# Substitutions in a minibinder against a thioesterase domain-containing protein

The target is a thioesterase domain-containing protein from Actinomycetes, possibly a single domain of it: MTVVDNPAGDDFIARWNDFYEGLDDIAVTLELYPISGTSEEVVVGMPLRPAIAQPAGMFSAPSMFGLADVAGTWLAMLNTPEGVFPLAVQSSLNVVSNTKEGHAIATATLVRAGRTLIVTDTKVCDELGKLLTNVVTTYVVPAR

The starting design is a minibinder of 64 residues: RPLTRDERAVINLKRVLLGHPDGKVPLSSKSREFIRKAGLDPDNVLAAEFSAAGEAYLERKRRQ

Predicted starting complex, target first:
């Protein structure tokens, strides 16, 4: 479930839940769930499901990109002023391994956070930390 | 220094458990085996419990 219980009252999880409540979005379709988020790092999970698998039963490349894109965009949003939404303009995706079970975990970190450009590096790993996919994304921060 | 395989496993499996605060998460067979090696029941484990058991497991492995 994309909207999740928040017993600790975590600010990032509250903001994530508020954003997706009642929304049609790729994060809801992929059943992404929040793990943690700060201005320096965002961590998001995705369960493997038949609907998002490739024919051999592993994560499809589009699903892993979707996970990484959402994690990177949240990190970019946490580095962008309120009322301004960062726009992804370039991404590079390298699938380097895969898995047939469990969860994929995306960890997005900053390469650069400037006033007009943000660059994120997102590593997607399996439940035990094996690298599956790496995505680097550039965002443009529009003028207010 | 690079993280060991076991260190990465503790970090990433804790993250899956943190994402499921009610403890209702279907885990891979490899993750279930890791949780058993850490001395816990994979059918009844939460992030805080695994964090403690995982750190203890890593400490035992360093002594071998």
């Amino acid at each position: 479930m994309t909207v999740v219980d928040n017993p600790a009252g975590d600010d990032f999880i509250a903001r994530w839940n508020d954003f997706y409540e009642g929304l049609d979005d790729i994060a809801v379709t992929l059943e992404l769930y929040p793990i943690s988020g700060t201005s320096e790092e965002v961590v998001v999970g995705m369960p493997l499901r038949p609907a998002i698998a490739q024919p051999a039963g592993m994560f499809s490349a589009p699903s892993m990109f979707g996970l990484a894109d959402v994690a990177g965009t949240w990190l970019a949003m946490l580095n962008t002023p309120e009322g301004v939404f960062p726009l992804a303009v370039q991404s590079s995706l390298n699938v380097v391994s895969n898995t047939k079970e469990g969860h994929a975990i995306a960890t997005a970190t900053l390469v650069r956070a400037g006033r007009t450009l943000i660059v994120t590096d997102t590593k997607v790993c399996d439940e035990l930390g094996k690298l599956l996919t790496n995505v680097v994304t550039t965002y443009v921060v529009p003028a207010r | 220094r690079p993280l060991t395989r076991d260190e990465r496993a503790v970090i990433n499996l804790k993250r899956v458990l943190l994402g499921h605060p009610d403890g209702k998460v279907p885990l891979s067979s490899k993750s279930r085996e890791f949780i058993r090696k850490a001395g816990l029941d994979p059918d009844n484990v939460l992030a805080a419990e695994f964090s403690a058991a995982g750190e203890a497991y890593l400490e035992r492995k360093r002594r071998q």

Nothing here has been measured; all structures and effects on binding are computed predictions.

The binder's first helix lies across target strands and a loop spanning Asp126 to Gly129. On that helix, Ala9, Asn12 and Leu13 meet the loop, Arg15 reaches over the strands, and Val16 rests against target His103, Ile105 and Glu127. The binder's next loop and the start of its second helix add contacts with target Tyr33, Glu101, His103 and Glu127, among others. Each step alters the working design, meaning the best binder so far, and is compared with it.

1. Ala56 to Glu places a charge in the third helix, where the alanine has no lasting contact with the target. Once it is in the sequence, predicted affinity is essentially unchanged. The glutamate also stays clear of the target, which probably explains why it matters so little. Ala56 stays.

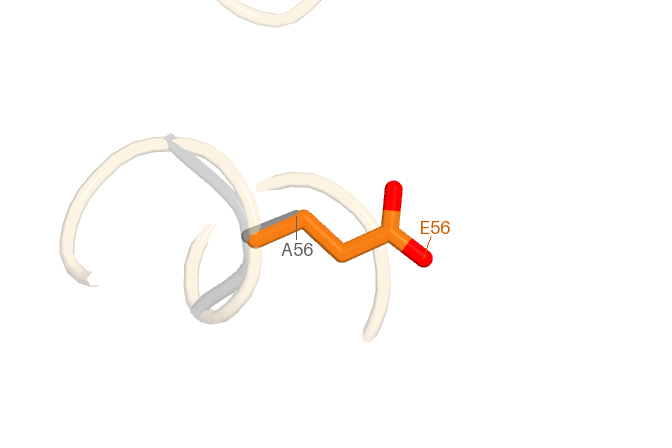
Ala56 to Glu, with the old side chain gray and the new one orange; target residues, blue in close-ups, are too distant to appear here. The close-ups each come from a single predicted structure, whose polar contacts are dashed; a bond that most other predictions lack is treated as absent in the text.

2. Gly19 to Tyr adds a large ring to the first helix, where the glycine grazes target Tyr33, Pro34 and Ile35. The variant is expected to bind far more weakly than the working design. It cannot be placed reliably on the target, perhaps because the helix passes too close to leave room for a side chain. Gly19 stays.

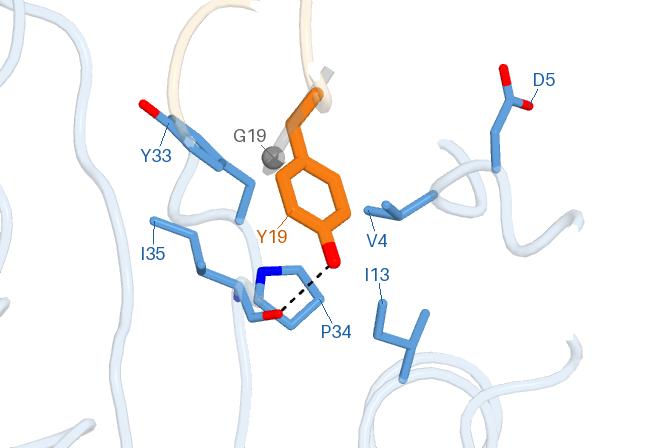
Gly19 to Tyr, with target Tyr33, Pro34 and Ile35.

3. Arg15 to Glu comes together with Pro21 to Ile. The arginine lies on target Ile35, Val43 and Ile105, with a salt bridge to Glu41 and a hydrogen bond to Thr107; the loop proline touches target Asp5 and Pro7. Given both substitutions, modelled binding drops. Glu15 keeps only target Ile35, Ile21 moves to target Tyr33 and His103, and the binder loop's contacts rearrange. A shorter, acidic side chain near target Glu41 is a plausible liability, but so is the altered loop. Neither substitution is kept.

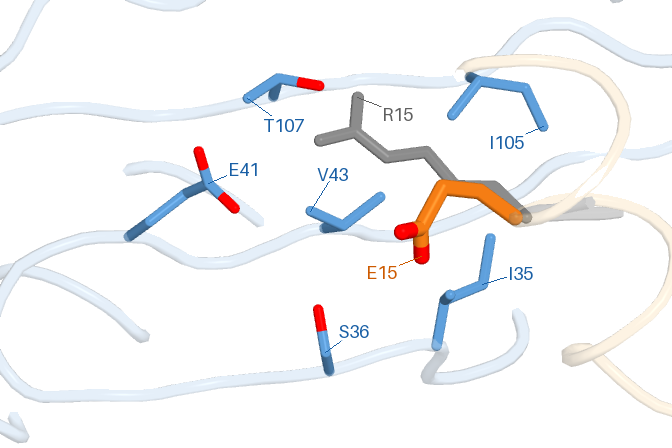
Arg15 to Glu, with target Ile35, Glu41, Val43, Ile105 and Thr107.

4. Ala9 to Ile enlarges a first-helix residue that touches target Leu128 and shares a backbone hydrogen bond with it. Checked in silico, this looks like a downgrade. Ile9 still touches the leucine, but the hydrogen bond is gone, and binder Asn12 and Val16 lose target Leu128 and Glu127, respectively. The branched side chain may prop the helix away from the target loop. Ala9 stays.

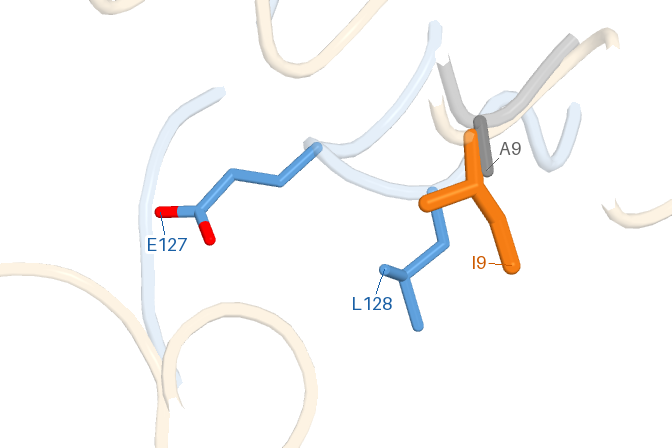
Ala9 to Ile, with target Glu127 and Leu128.

5. Arg15 to Lys keeps the positive charge at the position that covers target Ile35, Val43 and Ile105 and bonds to Glu41 and Thr107. With lysine in the sequence, affinity is predicted to be higher. Lys15 retains the hydrophobic contacts but gives up the salt bridge and hydrogen bond, and binder Pro21 leaves target Asp5. These losses do not explain a gain, though they suggest that the aliphatic stem matters more than the bonds made by arginine's tip. Lys15 enters the working design.

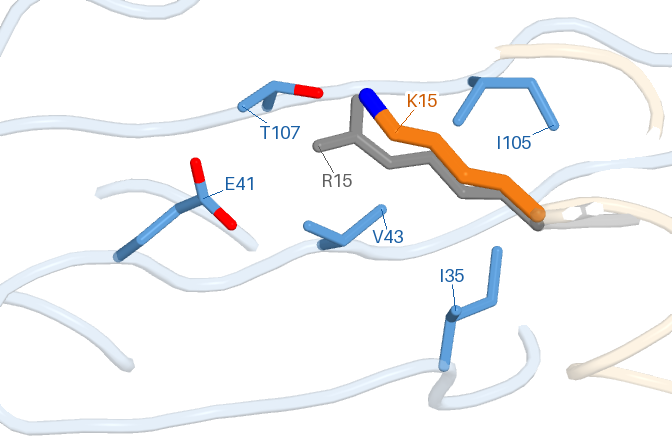
Arg15 to Lys, with target Ile35, Glu41, Val43, Ile105 and Thr107.

6. Leu27 to Tyr changes a loop residue that only brushes target Glu127. This variant is predicted to bind much more weakly than the working design. The tyrosine makes the same glancing contact, so the interface offers no explanation. Possibly the leucine supports the shape of the binder's own loop in a way that a rigid, polar-tipped ring cannot. Leu27 is retained.

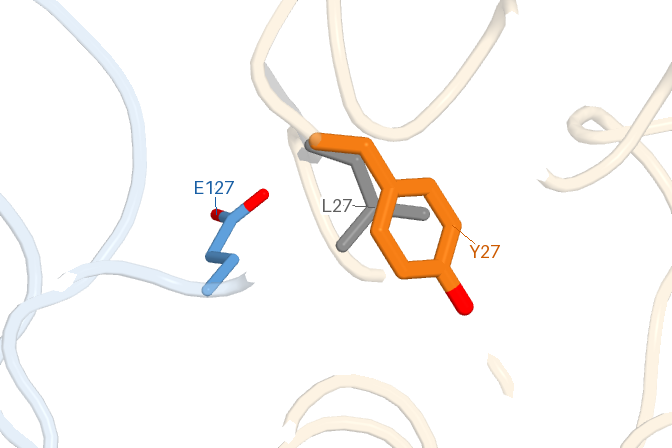
Leu27 to Tyr, with target Glu127.

7. Ser29 to His alters the start of the second helix, where the serine hydrogen-bonds to target Glu101 through backbone and side chain. Computed binding, given this substitution, stays about level. The histidine preserves those bonds and also leans on the glutamate, while binder Ala9 loses its backbone bond to target Leu128. Gain and loss may offset each other, or both may be minor. Ser29 stays.

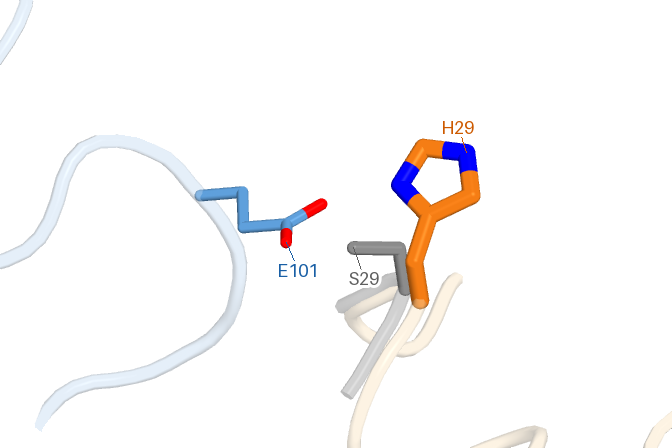
Ser29 to His, with target Glu101.

8. Lys15 to Phe is paired with Ser31 to Asn. The lysine covers target Ile35, Val43 and Ile105, and the serine, in the second helix, hydrogen-bonds to target Glu127. In silico, the pair looks like a severe downgrade. No dependable bound arrangement emerges. A bulky ring may fit the strands less well than a flexible chain, or the asparagine may crowd target Glu127; the effects cannot be separated. Both are dropped.

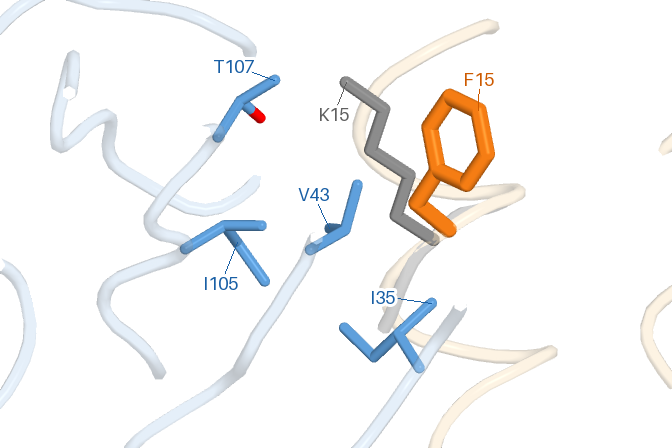
Lys15 to Phe, laid onto the earlier design's pose, with target Ile35, Val43, Ile105 and Thr107.

9. Ser31 to Ala removes the hydroxyl that bonds to target Glu127. Once alanine is in place, predicted affinity is higher. Its methyl group now rests against that glutamate. Alanine favors helices and has no hydroxyl to strip of water on binding, and either property could outweigh the lost hydrogen bond. Ala31 joins Lys15 in the working design.

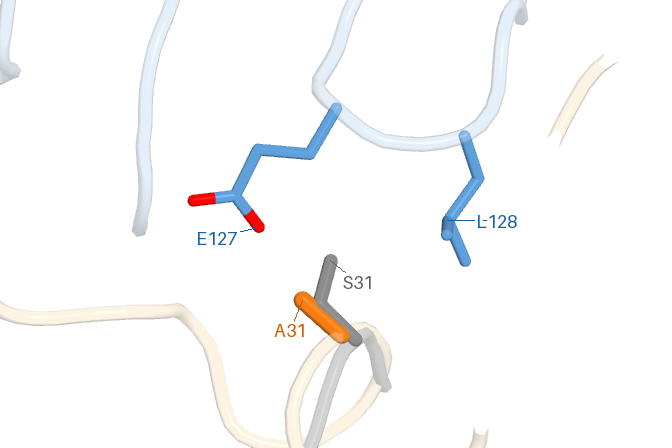
Ser31 to Ala, with target Glu127 and Leu128.

10. Asn12 to Gln lengthens a first-helix side chain that sits against target Leu128 and Gly129. The variant is expected to show weaker binding than the working design. Gln12 adds a hydrogen bond to the backbone of target Asp126 and a contact with Glu127, but binder Lys15 comes off target Val43 and Ile105. The extra length seems to gain local contacts at the expense of hydrophobic packing a turn along the helix. Asn12 stays.

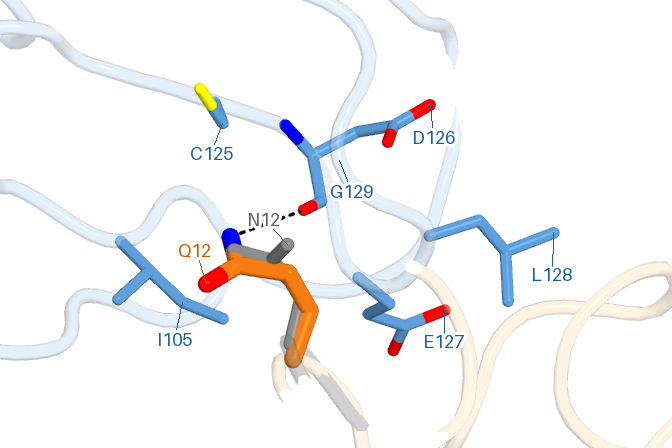
Asn12 to Gln, with target Ile105 and Cys125 through Gly129.

11. Arg8 to Glu reverses a charge on the first helix, where the arginine just skims target Leu128 and Gly129. Modelled binding holds roughly level. The glutamate's contact is equally faint, suggesting that charge counts for little at this edge of the interface. Arg8 is retained.

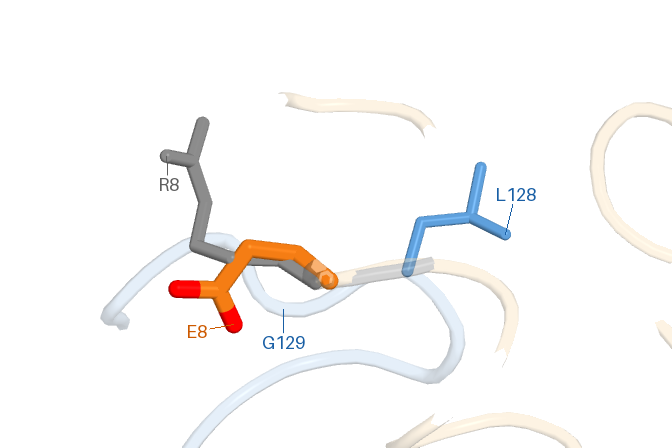
Arg8 to Glu, with target Leu128 and Gly129.

12. Pro26 to Lys comes with Ala38 to Val. The loop proline makes a backbone hydrogen bond to target His103, while the alanine, in the second helix, has no persistent target contact. Checked computationally, the pair looks like an upgrade. Lys26 keeps the backbone bond and Val38 stays off the target, so the contacts do not account for the gain. An effect on the binder's own conformation is possible. Both enter the working design.

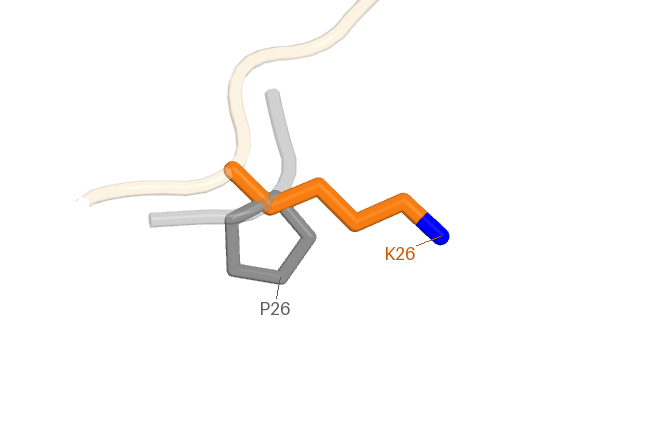
Pro26 to Lys, with no target residue near enough to be drawn.

13. Arg5 to His and Ala9 to Tyr both alter the first helix near target Leu128, which the arginine grazes and the alanine holds through packing and a backbone bond. With both in the sequence, affinity is predicted to be lower. His5 makes no lasting contact, and Tyr9 touches the leucine without the backbone bond. Binder Leu13 and Lys30 now meet that leucine too, but Lys15 loses target Ile105 and Ala31 loses target Glu127. As in step 4, bulk at position 9 may shift the binder, although His5 could contribute. Neither is kept.

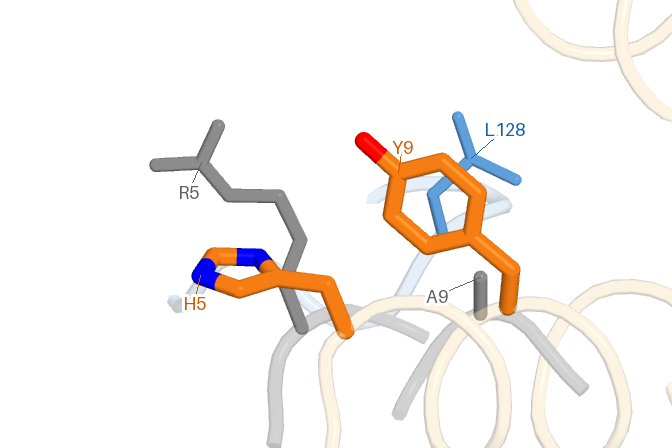
Ala9 to Tyr and Arg5 to His, with target Leu128.

14. Asn12 to Lys puts a long, charged side chain where the asparagine meets target Leu128 and Gly129. The variant is expected to bind far more weakly than the working design. Its placement on the target is too uncertain to read contacts from. Together with the glutamine result, this suggests a space suited to a short residue. Asn12 stays.

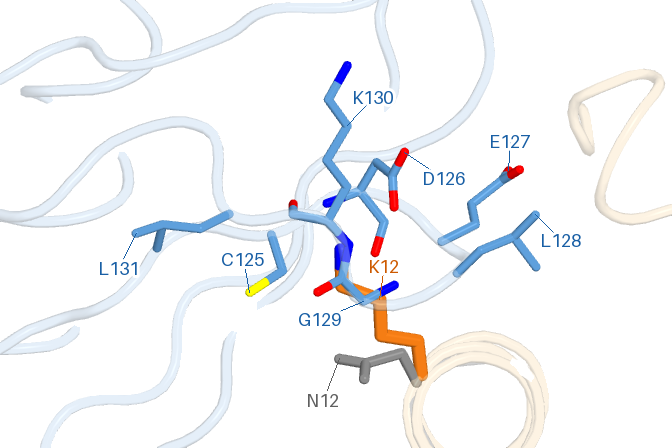
Asn12 to Lys, laid onto the earlier design's pose, with target Cys125 through Leu131.

15. Lys26 to Ala trims the loop residue whose backbone bonds to target His103. Given this substitution, predicted binding stays about level. Ala26 makes the same bond, so the lysine side chain appears dispensable. The gain in step 12 more likely comes from removing the proline, adding Val38, or both. Lys26 stays.

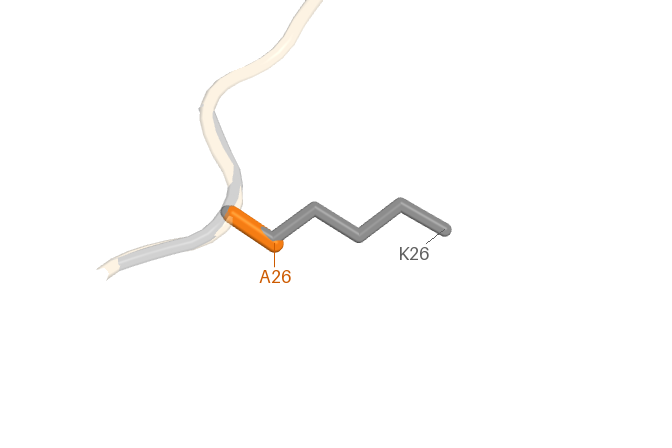
Lys26 to Ala, with no target residue near enough to be drawn.

16. Gly19 to Gln adds a flexible polar side chain where the first helix lightly touches target Tyr33, Pro34 and Ile35. In silico, it looks like a large downgrade. The glutamine settles against those residues, but binder Val16 loses target Glu127. Since tyrosine also fares badly here, the likely lesson is that glycine lets the helix approach closely or end in a shape that other residues resist. Gly19 stays.

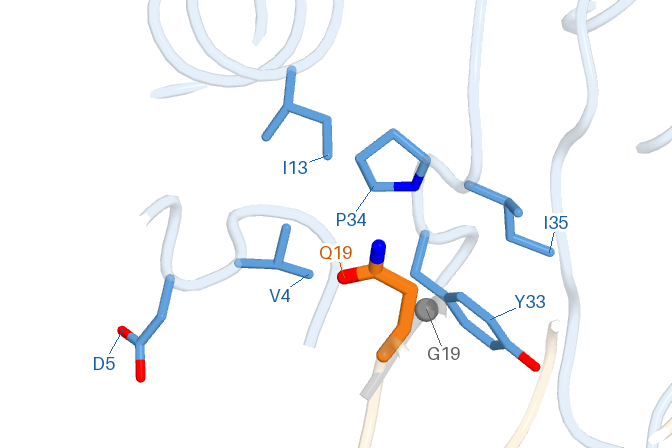
Gly19 to Gln, with target Tyr33, Pro34 and Ile35.

The best design overall carries Arg15 to Lys, Pro26 to Lys, Ser31 to Ala and Ala38 to Val. Its interface is modelled with confidence, and it is predicted to bind far better than the starting design.

Its sequence is: RPLTRDERAVINLKKVLLGHPDGKVKLSSKAREFIRKVGLDPDNVLAAEFSAAGEAYLERKRRQ

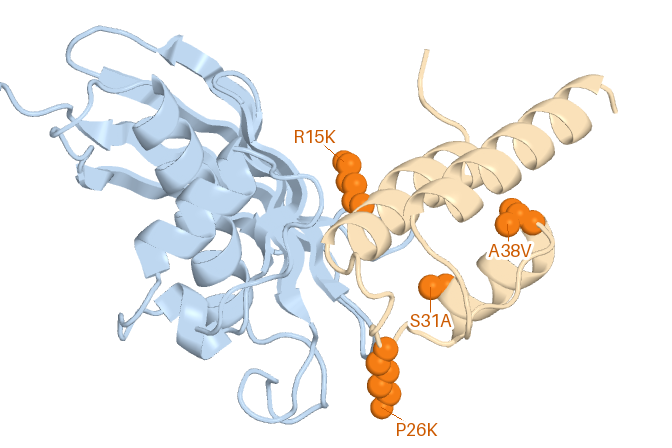
The final complex, with the target pale blue, the binder pale orange and the side chains that differ from the start as orange spheres.

For this target, the predictions favor a first helix that lies close to the surface, with compact residues at the tight spots: Ala9 and Asn12 against the target loop around Leu128, and Gly19 beside target Tyr33 to Ile35. At binder position 15 they favor lysine, lying over target Ile35 and Ile105, alongside the hydrophobic contacts of Val16, which is never varied.

Further along the binder, they favor Leu27 over tyrosine, a hydrogen-bonding serine or histidine at 29 for target Glu101, and a small alanine at 31 against target Glu127. Position 26 holds target His103 through its backbone and, with Val38 present, accepts lysine or alanine. Binder positions 8 and 56 tolerate glutamate without benefit. The main thing to avoid is added bulk at binder positions 9, 12 and 19, where even new local contacts come with losses elsewhere and weaker predicted binding.